Client: The target is TusC, a sulfurtransferase complex subunit from Gammaproteobacteria, and the binder is a 94-residue minibinder.

Target: MATIAVILTNPPYGNTNASEGVEFALASTNYGHECSVFFVGTGVLQLMANQQPATQKHHAKQLKVMPFYDIEDCYACAASLLKHNISVDTVPIDIHPLTPDELRATLATFDHTVTF

Starting design: SKKKKEREEFREAKEAFKEIIAFLKRQGAPQRIIVDILDLFISNSPLRRAWVEFRKTRSEKRKAKAIRELMKLLSKVEDRETKREMEKVIKYFV

Folding the sequences together gives this model.
Amino acid sequence: MATIAVILTNPPYGNTNASEGVEFALASTNYGHECSVFFVGTGVLQLMANQQPATQKHHAKQLKVMPFYDIEDCYACAASLLKHNISVDTVPIDIHPLTPDELRATLATFDHTVTF
Amino acid sequence: SKKKKEREEFREAKEAFKEIIAFLKRQGAPQRIIVDILDLFISNSPLRRAWVEFRKTRSEKRKAKAIRELMKLLSKVEDRETKREMEKVIKYFV
Repeated sequence: MATIAVILTNPPYGNTNASEGVEFALASTNYGHECSVFFVGTGVLQLMANQQPATQKHHAKQLKVMPFYDIEDCYACAASLLKHNISVDTVPIDIHPLTPDELRATLATFDHTVTF
Repeated sequence: SKKKKEREEFREAKEAFKEIIAFLKRQGAPQRIIVDILDLFISNSPLRRAWVEFRKTRSEKRKAKAIRELMKLLSKVEDRETKREMEKVIKYFV
């Protein structure tokens, strides 16, 4: 068993990196790995409730199911949330905001980090 | 309190859905289909509550209610693969 931090840095549009990152996080639970997800930088744009283009519909479902899929915790960079005017009260899933210092400290506890 | 009750309901739902996820993974269902199935349970409050109550109590009365809600939703599902995998869930857990 390994601990994996999946760092999501891309918006939910423009390419498939956001969707691929969440797909990777969900798939990692198949082999007993502990996975936590971190929304950082423009990755916090995935948490905006009002983005529903047809190409994002499945991605929105993936985000919604993460808490039920044995994802240990979902974190977001508090500075990035503030920069993009995203309130934790409006996001579609339960998110634990971290300051930049807390983010670095928390990421250091993981065996592996993977960035998408 | 209302907040404490919501957390307990979330925890109960998480436990009930964990067994569905494990079953579908063992059946080799594609991850996309598993996600779609979970979304159906999460998004439909009558089904979600009925299924969780059935799995918590294992009551035949609760089972009948959960099946009724599930069949109503399945009649509206157009994707054949999703419908087929959901039917496996019914067969296994019922």

How does the binder sit?

Consultant: Its first helix lies against the target's F68 and Y69. The second covers the target's H58 to Y69 stretch and reaches L26 and A27. Every structure and binding effect here is a computed prediction, not a laboratory measurement.

Client: What happens with K14→Y and D39→A? The binder's K14 rests on the target's F68, and its D39 forms a salt bridge with K64.

Consultant: The predicted effect is strongly negative. No reliable binding arrangement emerges, and either change could be responsible.

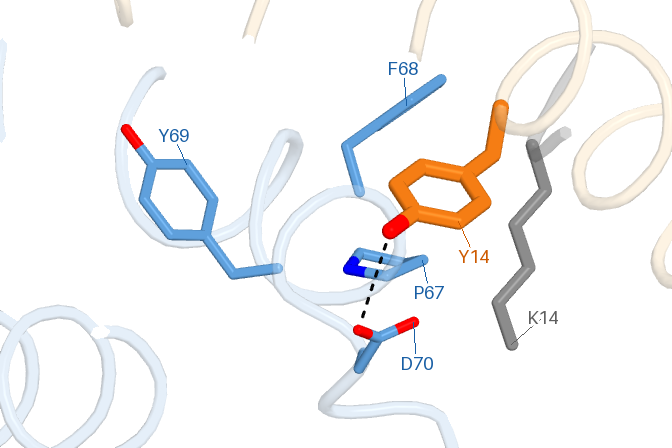
K14→Y beside target P67 to D70, with the old side chain gray, the new one orange and target residues blue. Only one of the repeated predictions is pictured each time, with dashes for its possible hydrogen bonds; a bond that most other predictions lack is treated as absent in the text.

Client: And R7→M? That arginine has no stable target contact.

Consultant: Predicted binding is essentially unchanged, so the baseline stays. Methionine meets the target's I93 and D94, but the binder's F10 loses P67, possibly offsetting that.

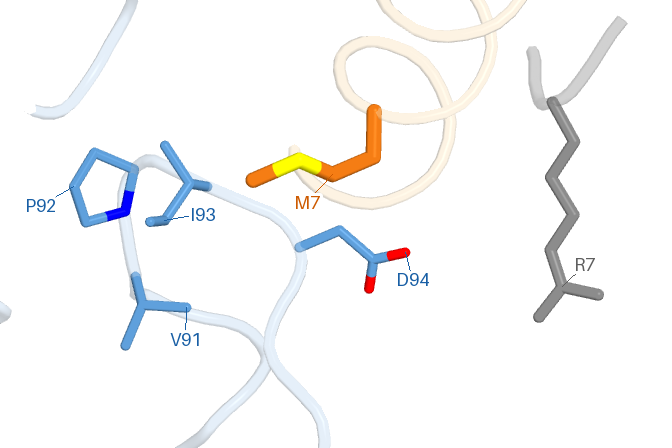
R7→M near target V91 to D94, with the old binder overlaid on the new pose.

Client: What about F10→L, where phenylalanine touches the target's P67 and F68?

Consultant: It is predicted to improve binding and becomes the baseline. Leucine keeps only F68, which the binder's K18 now also reaches. A smaller hydrophobic side chain may let the helix settle better against that ring.

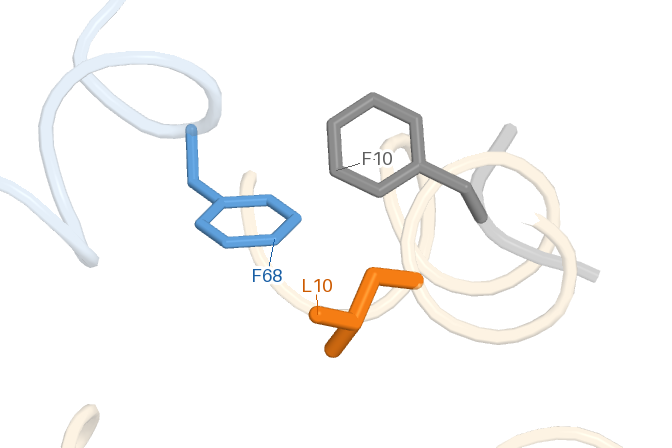
F10→L and target F68, with the old binder overlaid on the new pose.

Client: Take R11→K, K14→W, Q31→L and V35→L. On the target, R11 pairs with D94, K14 touches F68, Q31 hydrogen-bonds to the E23 and A27 backbone, and V35 sits among H58, K61, Q62 and V65.

Consultant: That brings a large predicted loss, with no dependable pose. Leucine cannot make glutamine's side-chain hydrogen bonds, and the bulkier residues may crowd, but no cause is isolated.

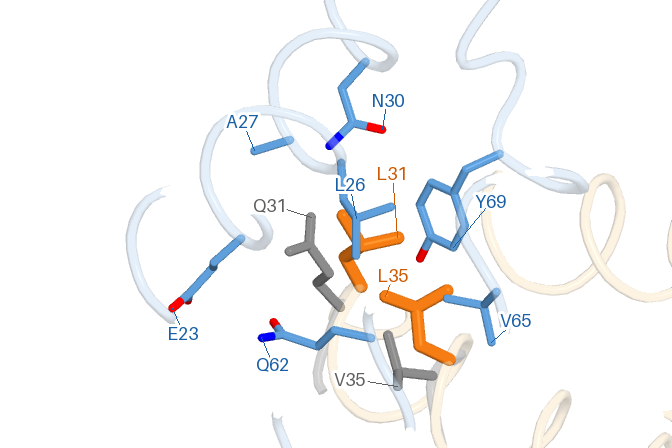
V35→L and Q31→L overlaid on the earlier pose, near target E23, L26, A27, Q62 and V65.

Client: How about R7→M, K14→P, D39→Y and E87→K? In this baseline R7 bonds to the target's V91 backbone and D94. K14 touches F68, D39 pairs with K64, and E87 makes no steady contact.

Consultant: The modelled interaction gets weaker. Methionine lies along P92 to D94, proline retains F68, tyrosine leans on K61 and K64, and K87 stays uninvolved. Lost salt bridges or proline's strain on the helix could explain it.

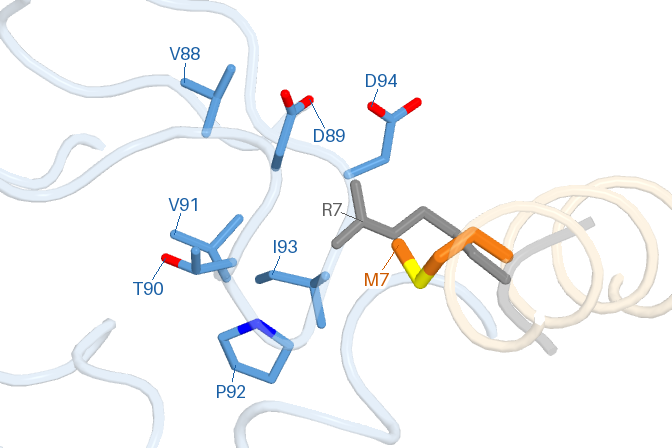
R7→M beside the target's V88 to D94 stretch.

Client: What does K14→L do alone, replacing the lysine against the target's F68?

Consultant: It is predicted to impair binding severely, and no convincing pose remains. Hydrophobicity apparently isn't enough here. Lysine's unbranched chain and charged tip may both matter.

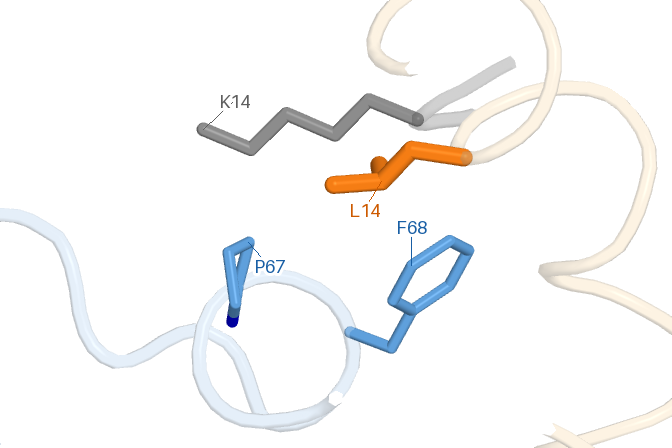
K14→L next to target P67 and F68.

Client: Suppose K14→L comes with R11→Q, F17→H and I34→L. K14 and F17 touch the target's F68, R11 pairs with D94, and I34 touches Y69.

Consultant: The predicted loss is large, again without a trustworthy pose. K14→L does that alone, so this variant says little about the other changes.

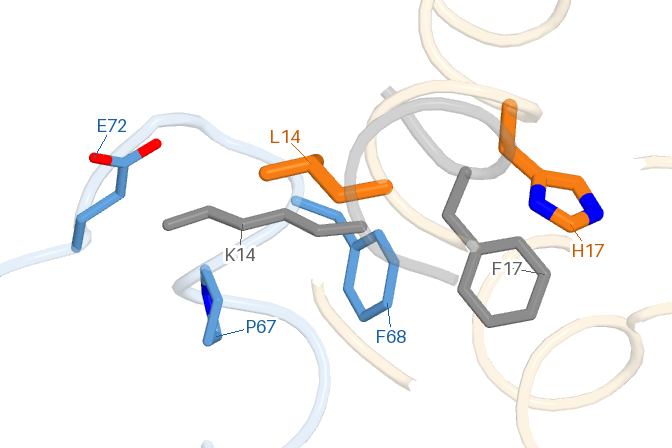
K14→L and F17→H with target P67, F68 and E72.

Client: And I34→T, where isoleucine rests against the target's Y69?

Consultant: The predicted effect is negative. Threonine only grazes Y69, and the binder's K25 loses its hydrogen bond to T29. A shorter, polar side chain probably suits the aromatic ring less well.

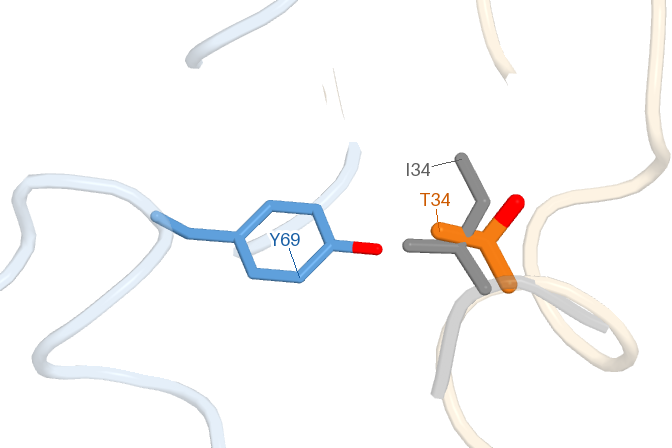
I34→T beside target Y69.

Client: What about K3→H with R7→M? K3 has no stable contact, while R7 holds the target's V91 backbone and D94.

Consultant: This is a predicted gain, and both changes enter the baseline. Histidine hydrogen-bonds to the D89 and V91 backbone and touches T90, while methionine covers P92, I93 and D94. That grip seems to outweigh lost polar contacts with K64 and D70. R7→M alone was neutral on the starting design, which points toward histidine without isolating it.

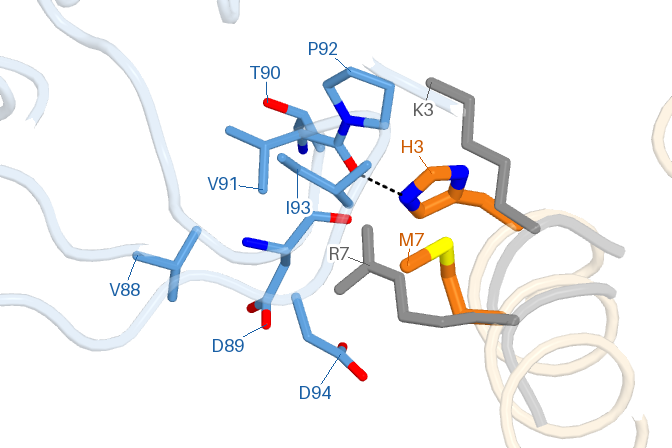
R7→M and K3→H along target V88 to D94.

Client: Consider K14→Q, R32→Y, I34→M and D39→E. On the target, K14 touches F68, R32 hydrogen-bonds to H58, I34 meets Y69, and D39 touches K61.

Consultant: Together they are predicted to impair binding. Glutamine bonds to the P67 backbone, methionine keeps Y69 and glutamate pairs with K64. But tyrosine lets go of H58 and the binder's K18 leaves F68, losses that may outweigh the additions.

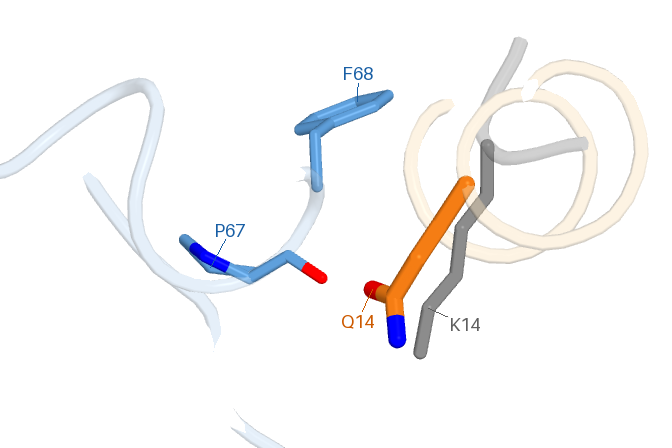
K14→Q with target P67 and F68.

Client: And R11→K, F17→Y, Q31→R and R32→I? The old residues engage the target's D94, F68, E23/A27 backbone and H58, respectively.

Consultant: The modelled interaction gets much weaker. Lysine keeps the D94 salt bridge and tyrosine keeps F68. Arginine touches L26, A27 and Y69 without glutamine's backbone bonds, and isoleucine hardly reaches H58. The missing hydrogen bonds are plausible causes, though unproven.

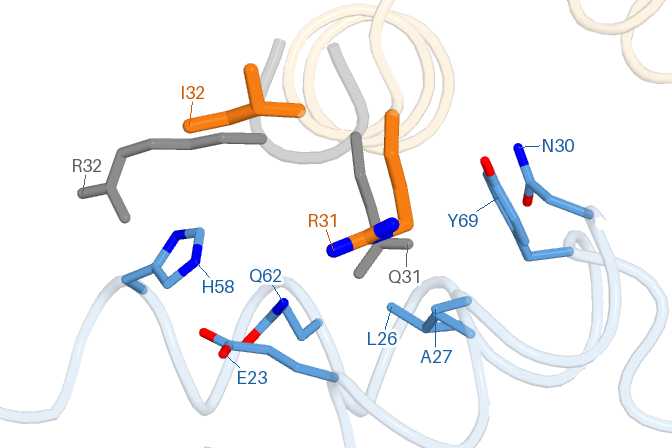
Q31→R and R32→I near target E23, L26, A27, H58 and Y69.

Client: How does I34→T fare on this baseline, where isoleucine still touches the target's Y69?

Consultant: It is a predicted loss here too. Threonine keeps the contact this time, and salt bridges return elsewhere, so the contacts don't explain it. Both results suggest a preference for the larger, nonpolar isoleucine.

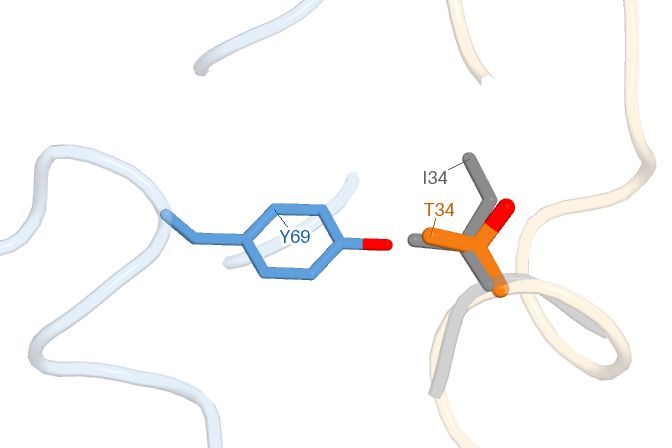
I34→T against target Y69.

Client: What about K25→Q? The lysine hydrogen-bonds to the target's T29 and lies against Y69.

Consultant: The modelled interaction weakens. Glutamine touches N30 instead, and the binder's I34 also slips off Y69. Lysine's reach probably helps it span T29 and the ring.

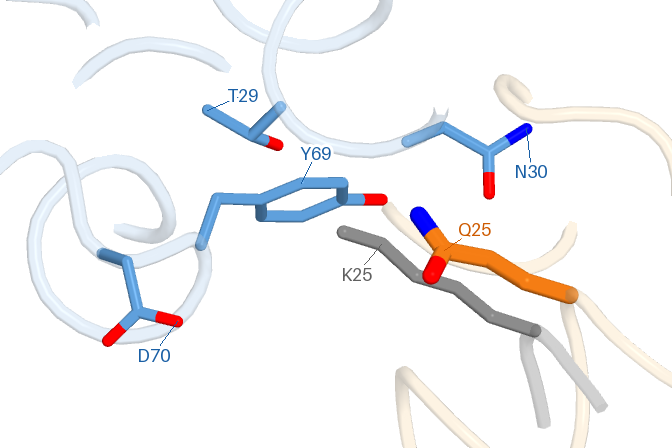
K25→Q among target T29, N30, Y69 and D70.

Client: And K14→L with D39→Y, replacing residues that touch the target's F68 and K61?

Consultant: The predicted effect is strongly negative. Leucine retains F68 and tyrosine spreads over K61, K64 and V65, but the binder's K18 and I21 both lose F68. K14→L is the likely cause, given its earlier result alone.

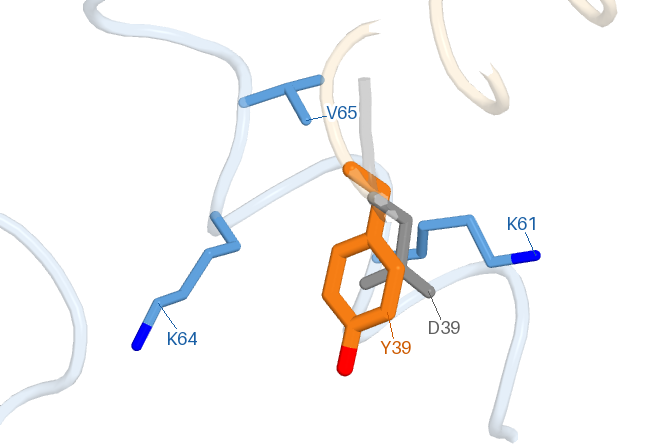
D39→Y beside target K61, K64 and V65.

Client: Take F17→L, I21→V, P46→N and V94→Q in the binder. F17 touches the target's F68, I21 touches F68 and Y69, and the others have no steady contact.

Consultant: The modelled interaction gets stronger, and all four changes join the baseline. L17 and V21 keep those aromatic contacts, while N46 and Q94 stay uninvolved. Smaller hydrophobic side chains may fit the rings better, but no single change can take the credit.

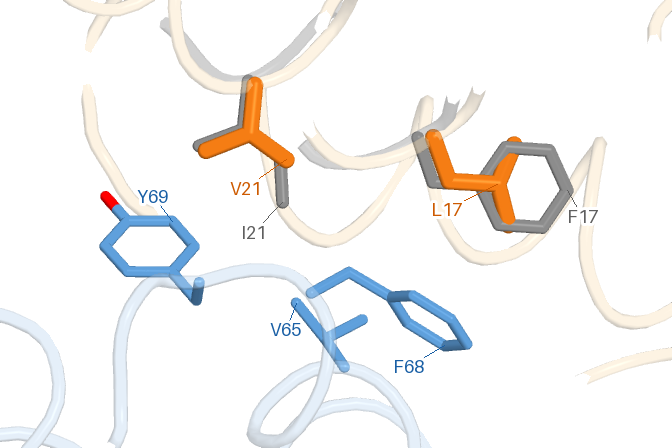
I21→V and F17→L with target V65, F68 and Y69.

Client: What does V35→K do? The valine nestles against the target's K61, Q62 and V65.

Consultant: It produces a large predicted loss. Lysine forms a salt bridge with E23 and touches L26 and V65, but the binder's D36 and D39 both lose K61. The site probably needs something compact, and the new charge pair doesn't compensate.

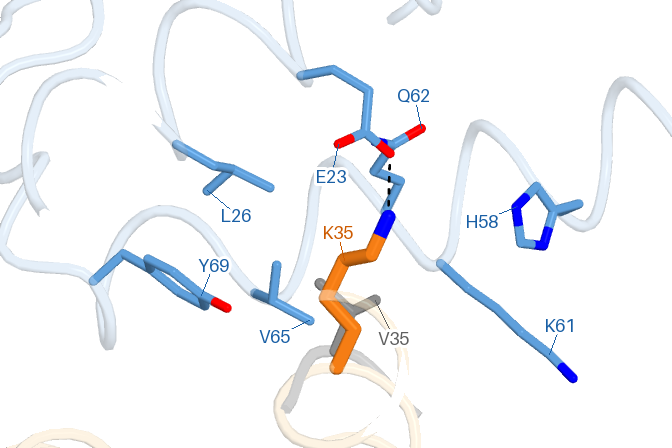
V35→K among target E23, L26, K61, Q62 and V65.

Client: And R11→A with V21→L? R11 pairs with the target's D94, and V21 touches F68 and Y69.

Consultant: These are predicted to impair binding greatly. Alanine makes no steady contact, leucine keeps only Y69, and the binder's L10 loses F68. Either the missing salt bridge or poorer fit around the rings could be responsible.

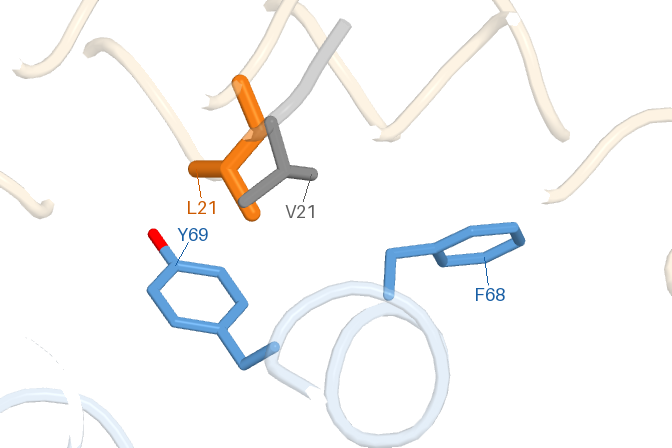
V21→L beside target F68 and Y69.

Client: Which design comes out best overall?

Consultant: The one carrying K3→H, R7→M, F10→L, F17→L, I21→V, P46→N and V94→Q. Its predicted binding is far better than the start's, and its interface is modelled with confidence.

Final design: SKHKKEMEELREAKEALKEIVAFLKRQGAPQRIIVDILDLFISNSNLRRAWVEFRKTRSEKRKAKAIRELMKLLSKVEDRETKREMEKVIKYFQ

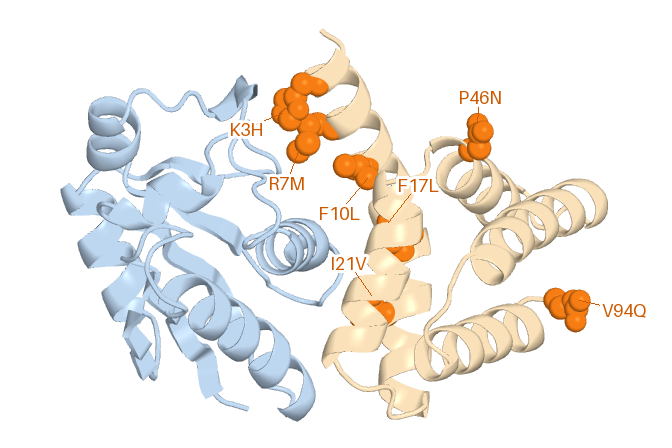
The final complex, with the target pale blue, the binder pale orange and side chains that differ from the start as orange spheres.

Client: What does this target want from a binder?

Consultant: The predictions favor modest hydrophobic side chains around the target's F68 and Y69: leucine at binder positions 10 and 17, valine at 21 and isoleucine at 34. They also favor lysine at 14 against F68 and at 25 between T29 and Y69. The binder's compact V35, along with L38 and I42, covers the target's V65.

At the edges, the favored design has H3 and M7 along the target's D89 to D94 stretch, R11 paired with D94, Q31 bonded to the E23 and A27 backbone, R32 on H58 and D36 paired with K61. Support for these comes from modelled contacts and combined changes, so it is less direct.

The predictions argue most clearly against leucine at 14, glutamine at 25, threonine at 34 and lysine at 35. Every variant that replaces K14 fares worse, and a new contact is a poor trade when it displaces existing ones.